# Nanobody design review: a DUF3806 domain-containing protein

The target is a DUF3806 domain-containing protein from an Acidobacteriota bacterium.

Target sequence: MNQLKAIEENAELVINGVGRMCGVQLDYDEKSVEWLDGYIKRNRKDFDEKTVEKMTNILGSFLGECIRRNFGGEWKISENGFGIIFDSKNAVYPFAKTEKHLRNGSEDSIVGLYKMIPVVFNK

Starting nanobody: QVQLVESGGGLVQAGGSLRLSCAASGFTGDIYFGAWYRQAPGKEREWVAAIDLIVGRTKYADSVKGRFTISRDNAKNTVYLQMNSLKPEDTAVYYCYVVSRRPYWGQGTQVTVSA

All structures and mutation effects described here come from computation, not from laboratory measurement.

## CDR2 position 50

The first variant makes A50W in the binder's CDR2. Ala50 has no contacts to report, because the starting nanobody cannot be placed reliably on the target. The mutation is predicted to be very helpful, and the variant becomes the working design. Trp50 lies against target Gly17, Arg20 and Met21. Its broad ring probably supplies a packing surface along this helix that a methyl group cannot.

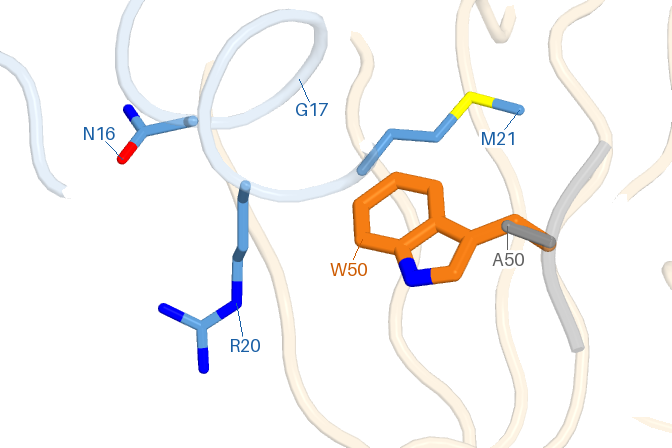
A50W beside target Asn16, Gly17, Arg20 and Met21, with the old side chain in gray, the new one in orange and target residues in blue. These views use one predicted model apiece and draw its polar contacts as dashes; the description keeps to bonds found in a majority of the models.

## The loops around target Glu9 and Leu13

The next variant combines G56E in CDR2 with R101E in CDR3. Gly56 has no consistent partner, while Arg101 rests against target Glu9. Together the mutations are predicted to be helpful, and both are kept. Glu56 still finds no steady partner, and Glu101 stays against Glu9. These contacts do not explain the gain, especially as an acid now meets an acid, and neither mutation can be credited alone.

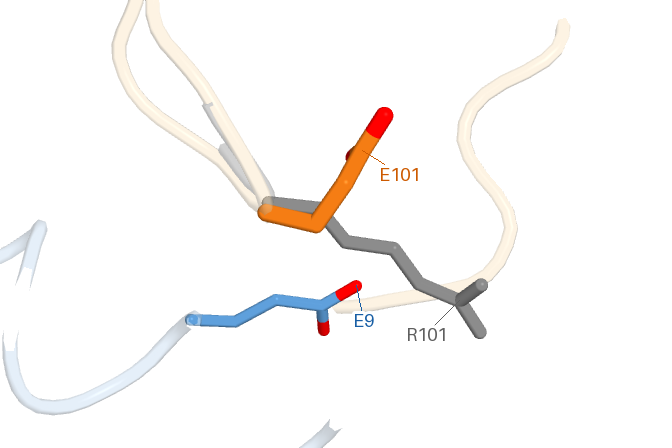
R101E with target Glu9.

In CDR1, Y32K replaces a tyrosine that touches target Leu13. This is predicted to be highly helpful, so Lys32 joins the working design. The lysine also touches Leu13, leaving the cause uncertain. A flexible chain with a charged tip may suit a partly exposed site better than a ring does.

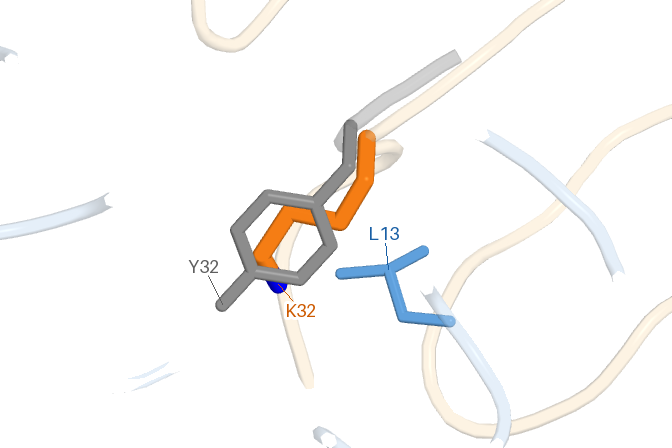
Y32K with target Leu13.

F33I and I54M together alter two hydrophobic binder residues. Phe33 in CDR1 covers target Leu13, Gly17, Val18 and Met21, and Ile54 in CDR2 meets target Lys54, Met55 and Ile58. The pair is predicted to be very harmful and is dropped. Ile33 reaches only Gly17 and Met21, while Met54 settles on Leu13 and Ile58. Binder Val55 picks up target Met55, but binder Lys59 loses its hydrogen bond to the Met21 backbone, and binder Val99 leaves target Asn16. The new shapes seem to disturb the wider fit, though either could be responsible.

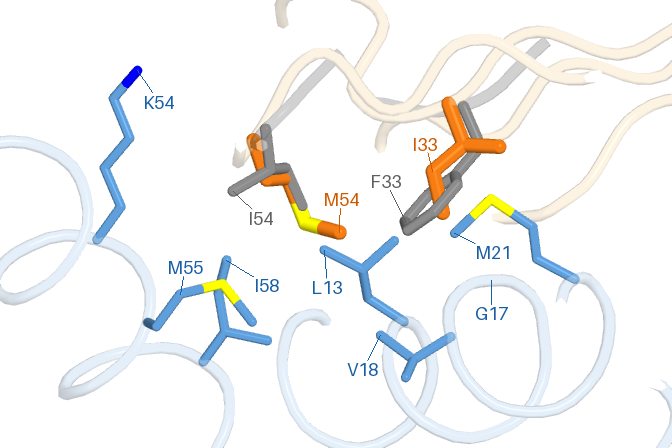
F33I and I54M among target Leu13, Gly17, Val18, Met21, Lys54, Met55 and Ile58.

K32L puts a hydrophobic residue in place of the lysine beside target Leu13. Predicted to be strongly harmful, it is not adopted. Leu32 still touches Leu13 and binder Trp50 gains target Gly17, but binder Phe33 and Val99 both lose Leu13, and Val99 also loses Asn16. With tyrosine and leucine each faring worse than lysine, this position may value charge or flexibility above hydrophobic bulk.

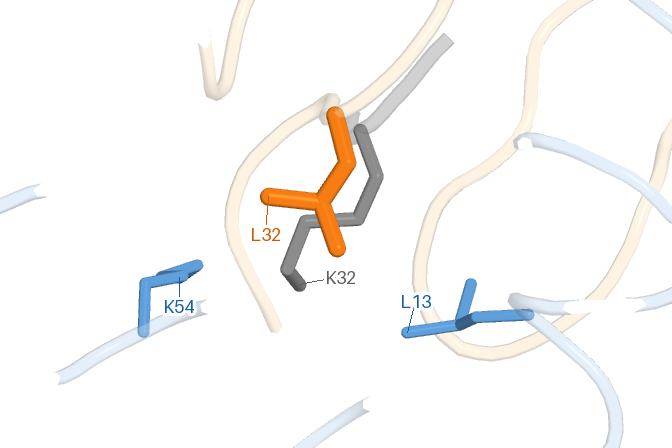
K32L with target Leu13 and Lys54.

## CDR2 against target Arg20 and Met21

W50A restores the original alanine where the working design's tryptophan lies across target Arg20 and Met21. The reversal is predicted to be very harmful, so Trp50 stays. Ala50 reaches only Met21, which suggests that the ring's coverage of Arg20 still matters after the other mutations.

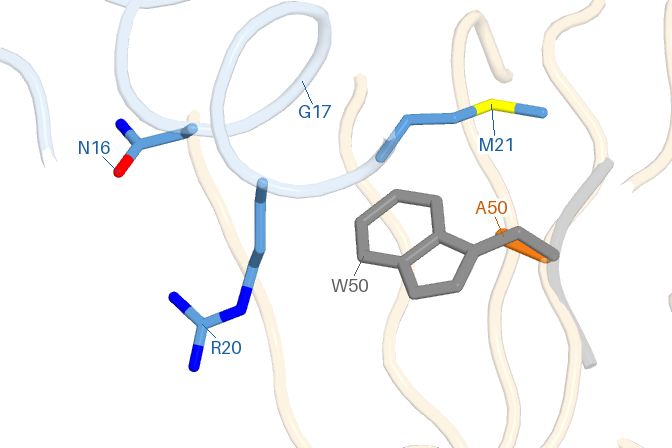
W50A with target Asn16, Gly17, Arg20 and Met21.

Another variant pairs W50A with R102K, taking the same ring off Arg20 and Met21 and changing a CDR3 arginine that has no regular target contact. It too is predicted to be severely harmful and is set aside. Ala50 again touches only Met21, and Lys102 gains no partner. Loss of the tryptophan is probably enough to account for the result.

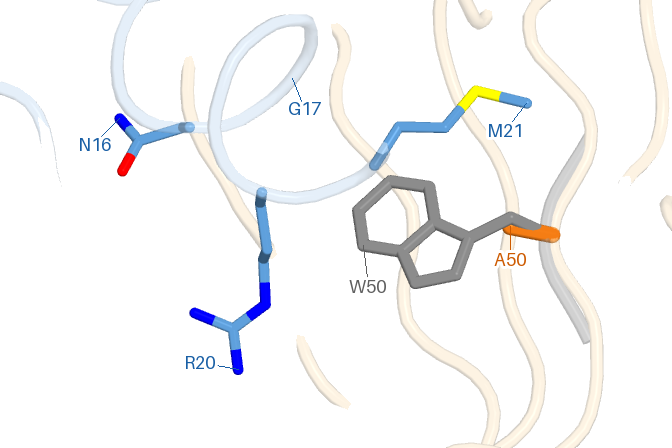
W50A in the variant with R102K, beside target Asn16, Gly17, Arg20 and Met21.

W50A is then combined with E101N, which neutralizes the binder glutamate next to target Glu9. The prediction is again very harmful, and the working design stands. Ala50 keeps only Met21, Asn101 remains on Glu9, and binder Lys59 adds packing against Met21. Removing the like-charge pairing apparently cannot make up for the missing ring, although the effect of E101N alone is unknown.

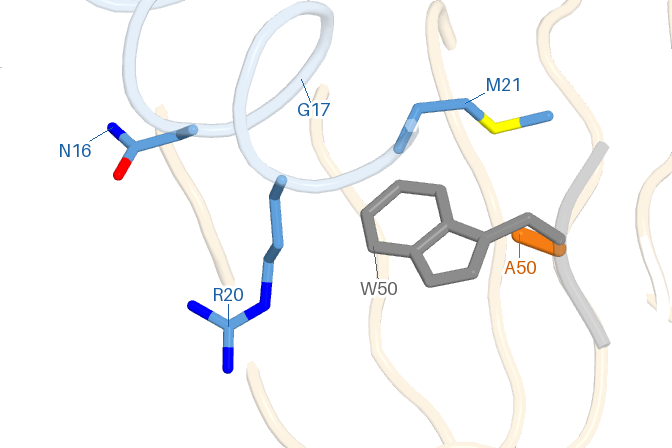
W50A in the variant with E101N, beside target Asn16, Gly17, Arg20 and Met21.

## Along the target helix from Asn16 to Met21

P103L changes the CDR3 proline that sits against target Asn16. Leucine is predicted to be harmful here, and the proline is retained. Leu103 meets the same asparagine, so the cost may lie in the loop itself, where proline restricts the backbone and could hold CDR3 in shape.

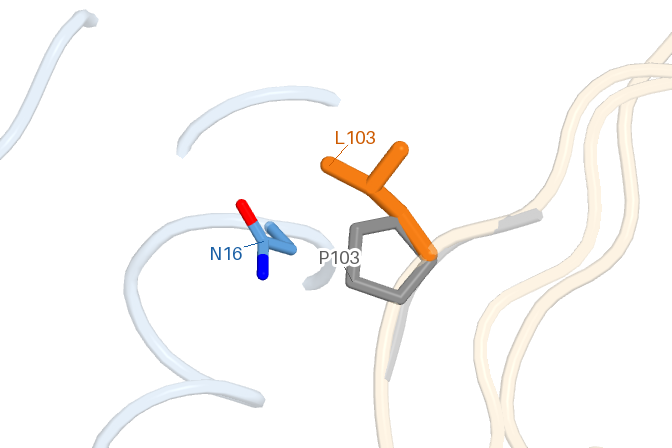
P103L with target Asn16.

In CDR2, D52S shortens and neutralizes an aspartate that touches target Met21. This small mutation is predicted to be very harmful and is rejected. Ser52 still touches Met21, so the contacts offer no explanation. One possibility is that the carboxylate helps organize the CDR2 turn.

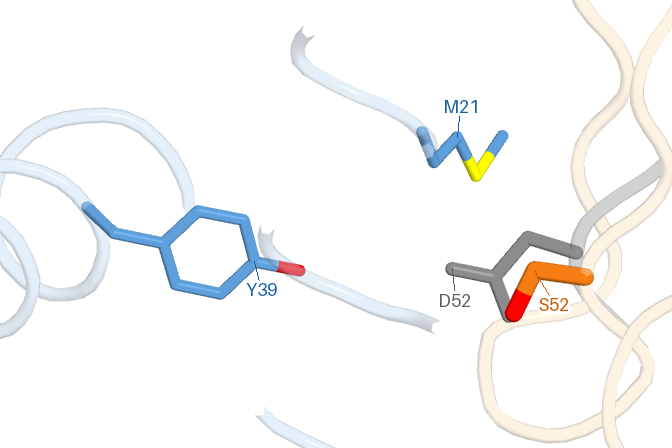
D52S with target Met21 and Tyr39.

P103R returns to the proline on target Asn16, this time with a long, positive side chain. The variant is predicted to be harmful and is not carried forward. Arg103 keeps the Asn16 contact but brings its charge near target Arg20. Repulsion may contribute, but neutral leucine also does worse, so losing proline's rigidity is the explanation that fits both.

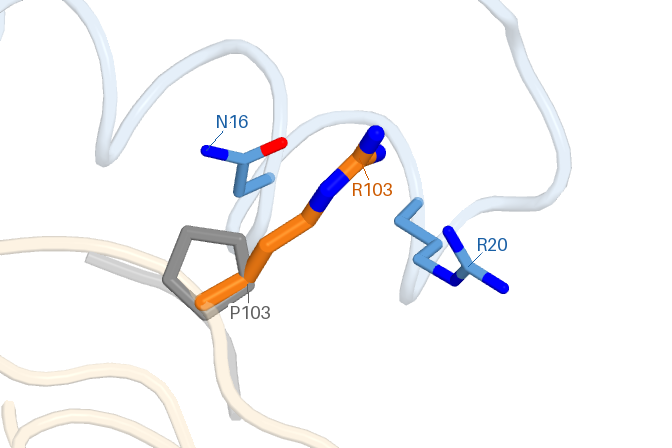
P103R with target Asn16 and Arg20.

Y97R replaces a CDR3 tyrosine that hydrogen-bonds to the backbone of target Asn16 and leans on target Arg20. The effect is predicted to be strongly harmful, and Tyr97 remains. Arg97 makes neither interaction and places a positive charge close to Arg20, while binder Val99 comes away from target Leu13 and Asn16. Lost anchoring and charge repulsion probably act together.

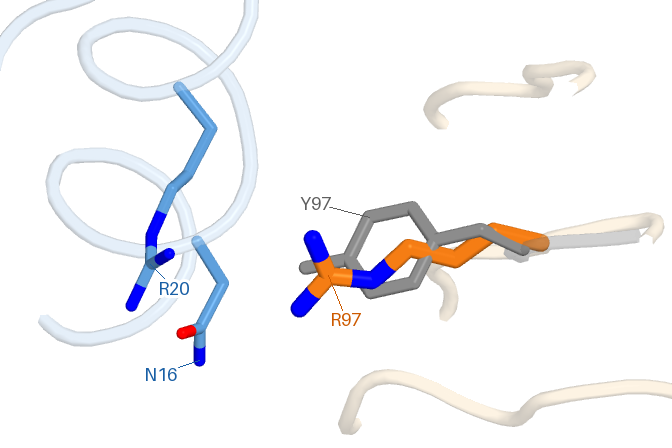
Y97R with target Asn16 and Arg20.

## The hydrophobic patch and its rim

K32V and F33I place branched aliphatic residues side by side in CDR1, where Lys32 touches target Leu13 and Phe33 spans Leu13, Gly17, Val18 and Met21. The combination is predicted to be very harmful and is discarded. The nanobody no longer takes up a dependable position, so no new contacts can be described. The result agrees with earlier setbacks involving these positions but does not separate the two mutations.

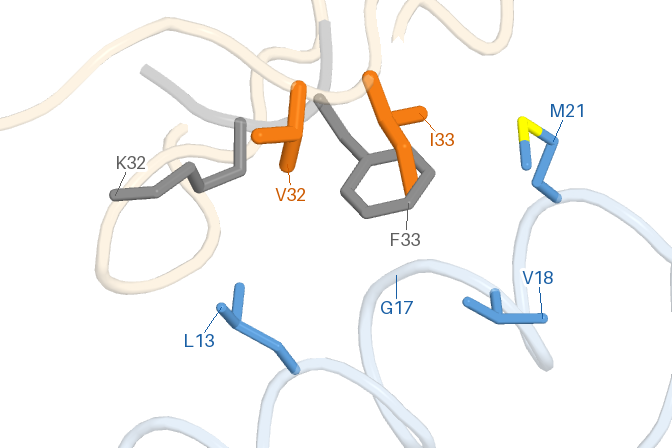
K32V and F33I with target Leu13, Gly17, Val18 and Met21.

T58S and K59A trim neighboring CDR2 residues. Thr58 only grazes target Met21, whereas Lys59 hydrogen-bonds to its backbone. This variant is predicted to be harmful, and neither mutation is kept. Ser58 and Ala59 make no lasting contact with the target, although binder Trp50 now forms a hydrogen bond to the Met21 backbone. Losing the lysine's bond is a plausible cause, but a contribution from T58S cannot be excluded.

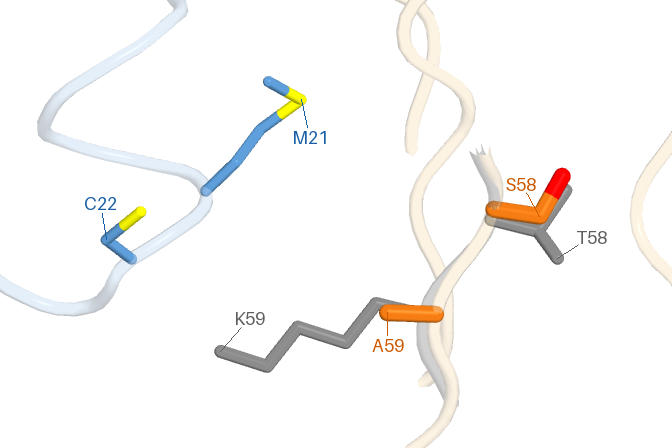
T58S and K59A with target Met21 and Cys22.

K32R and Y97K come next, exchanging the lysine on target Leu13 for another base and replacing the tyrosine that engages target Asn16 and Arg20. The pair is predicted to be severely harmful, leaving the working design unchanged. No trustworthy arrangement of the complex emerges. By analogy with Y97R, a positive residue near Arg20 is a likely problem, and whether Arg32 alone would be tolerated remains open.

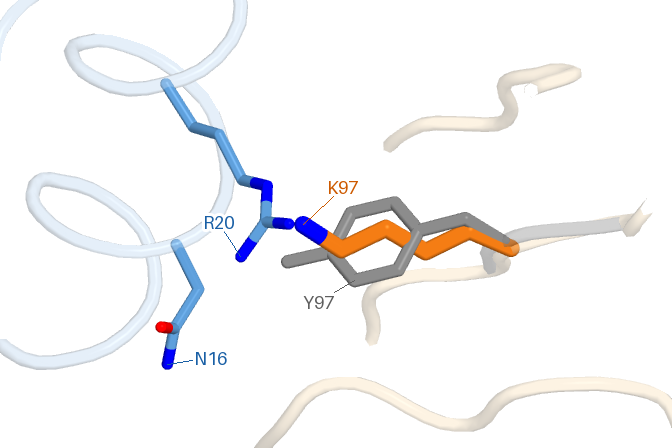
Y97K, with the variant laid onto the working design's pose, beside target Asn16 and Arg20.

F33W enlarges the CDR1 ring that covers target Leu13, Gly17, Val18 and Met21. The larger ring is predicted to be very harmful, so Phe33 is kept. Trp33 holds Leu13, Gly17 and Val18 but misses Met21. Binder Trp105 gains target Arg20, while binder Ile54 loses target Ile58 and binder Val99 loses Leu13 and Asn16. Phenylalanine probably fits the shallow space over Gly17, where tryptophan shifts the surrounding loops.

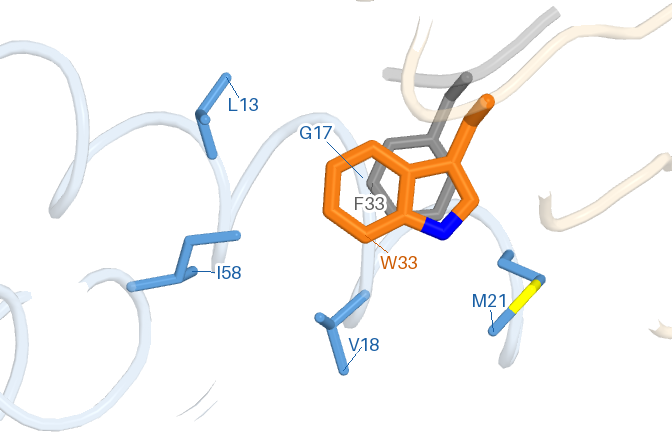
F33W with target Leu13, Gly17, Val18, Met21 and Ile58.

I54V removes one carbon from the binder isoleucine lying against target Lys54, Met55 and Ile58. The mutation is predicted to be harmful and is left out. Val54 keeps the same partners and binder Val55 gains target Met55, but binder Phe33 loses target Met21. The shorter side chain may fill the space less well and let the interface shift.

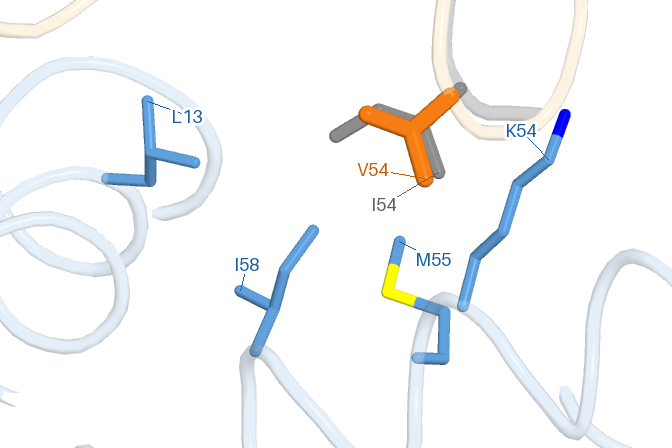
I54V with target Leu13, Lys54, Met55 and Ile58.

## The whole interface

The best design is the third variant, carrying Y32K, A50W, G56E and R101E. It is predicted to be far better than the start, and its interface is modelled with confidence.

Final sequence: QVQLVESGGGLVQAGGSLRLSCAASGFTGDIKFGAWYRQAPGKEREWVAWIDLIVERTKYADSVKGRFTISRDNAKNTVYLQMNSLKPEDTAVYYCYVVSERPYWGQGTQVTVSA

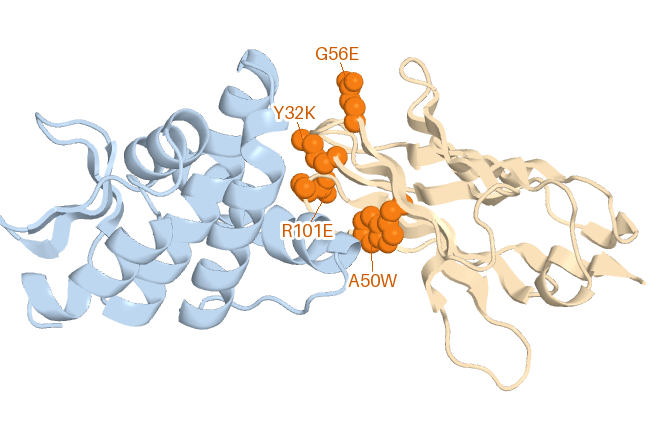
The final complex, with the target in pale blue, the binder in pale orange and the side chains that differ from the start as orange spheres.

The predictions favor a binder that lays aromatic side chains along the target helix from Leu13 to Met21. Position 50 wants tryptophan across Arg20 and Met21, position 33 a phenylalanine-sized ring over Gly17, and position 97 a tyrosine that both meets Arg20 and bonds to the Asn16 backbone. Binder Ile54 extends this packing to target Lys54, Met55 and Ile58.

Around that core, the predictions favor binder Lys32 beside Leu13, Asp52 beside Met21 and Pro103 beside Asn16, and probably Lys59 for its backbone hydrogen bond. Glu56 and Glu101 are supported only as a pair. Other modelled contacts are untested by mutation: binder Tyr37 hydrogen-bonds to target Arg20, binder Val55 rests on target Phe47, and binder Arg57 forms a hydrogen bond with target Asn43 and a salt bridge with Asp46. Binder Val99, on Leu13 and Asn16, is also untested, but it loses contact in several of the poorest variants.

The predictions argue against shrinking positions 50 or 54, enlarging position 33, putting leucine at 32 or serine at 52, replacing Pro103, and bringing positive charge close to target Arg20.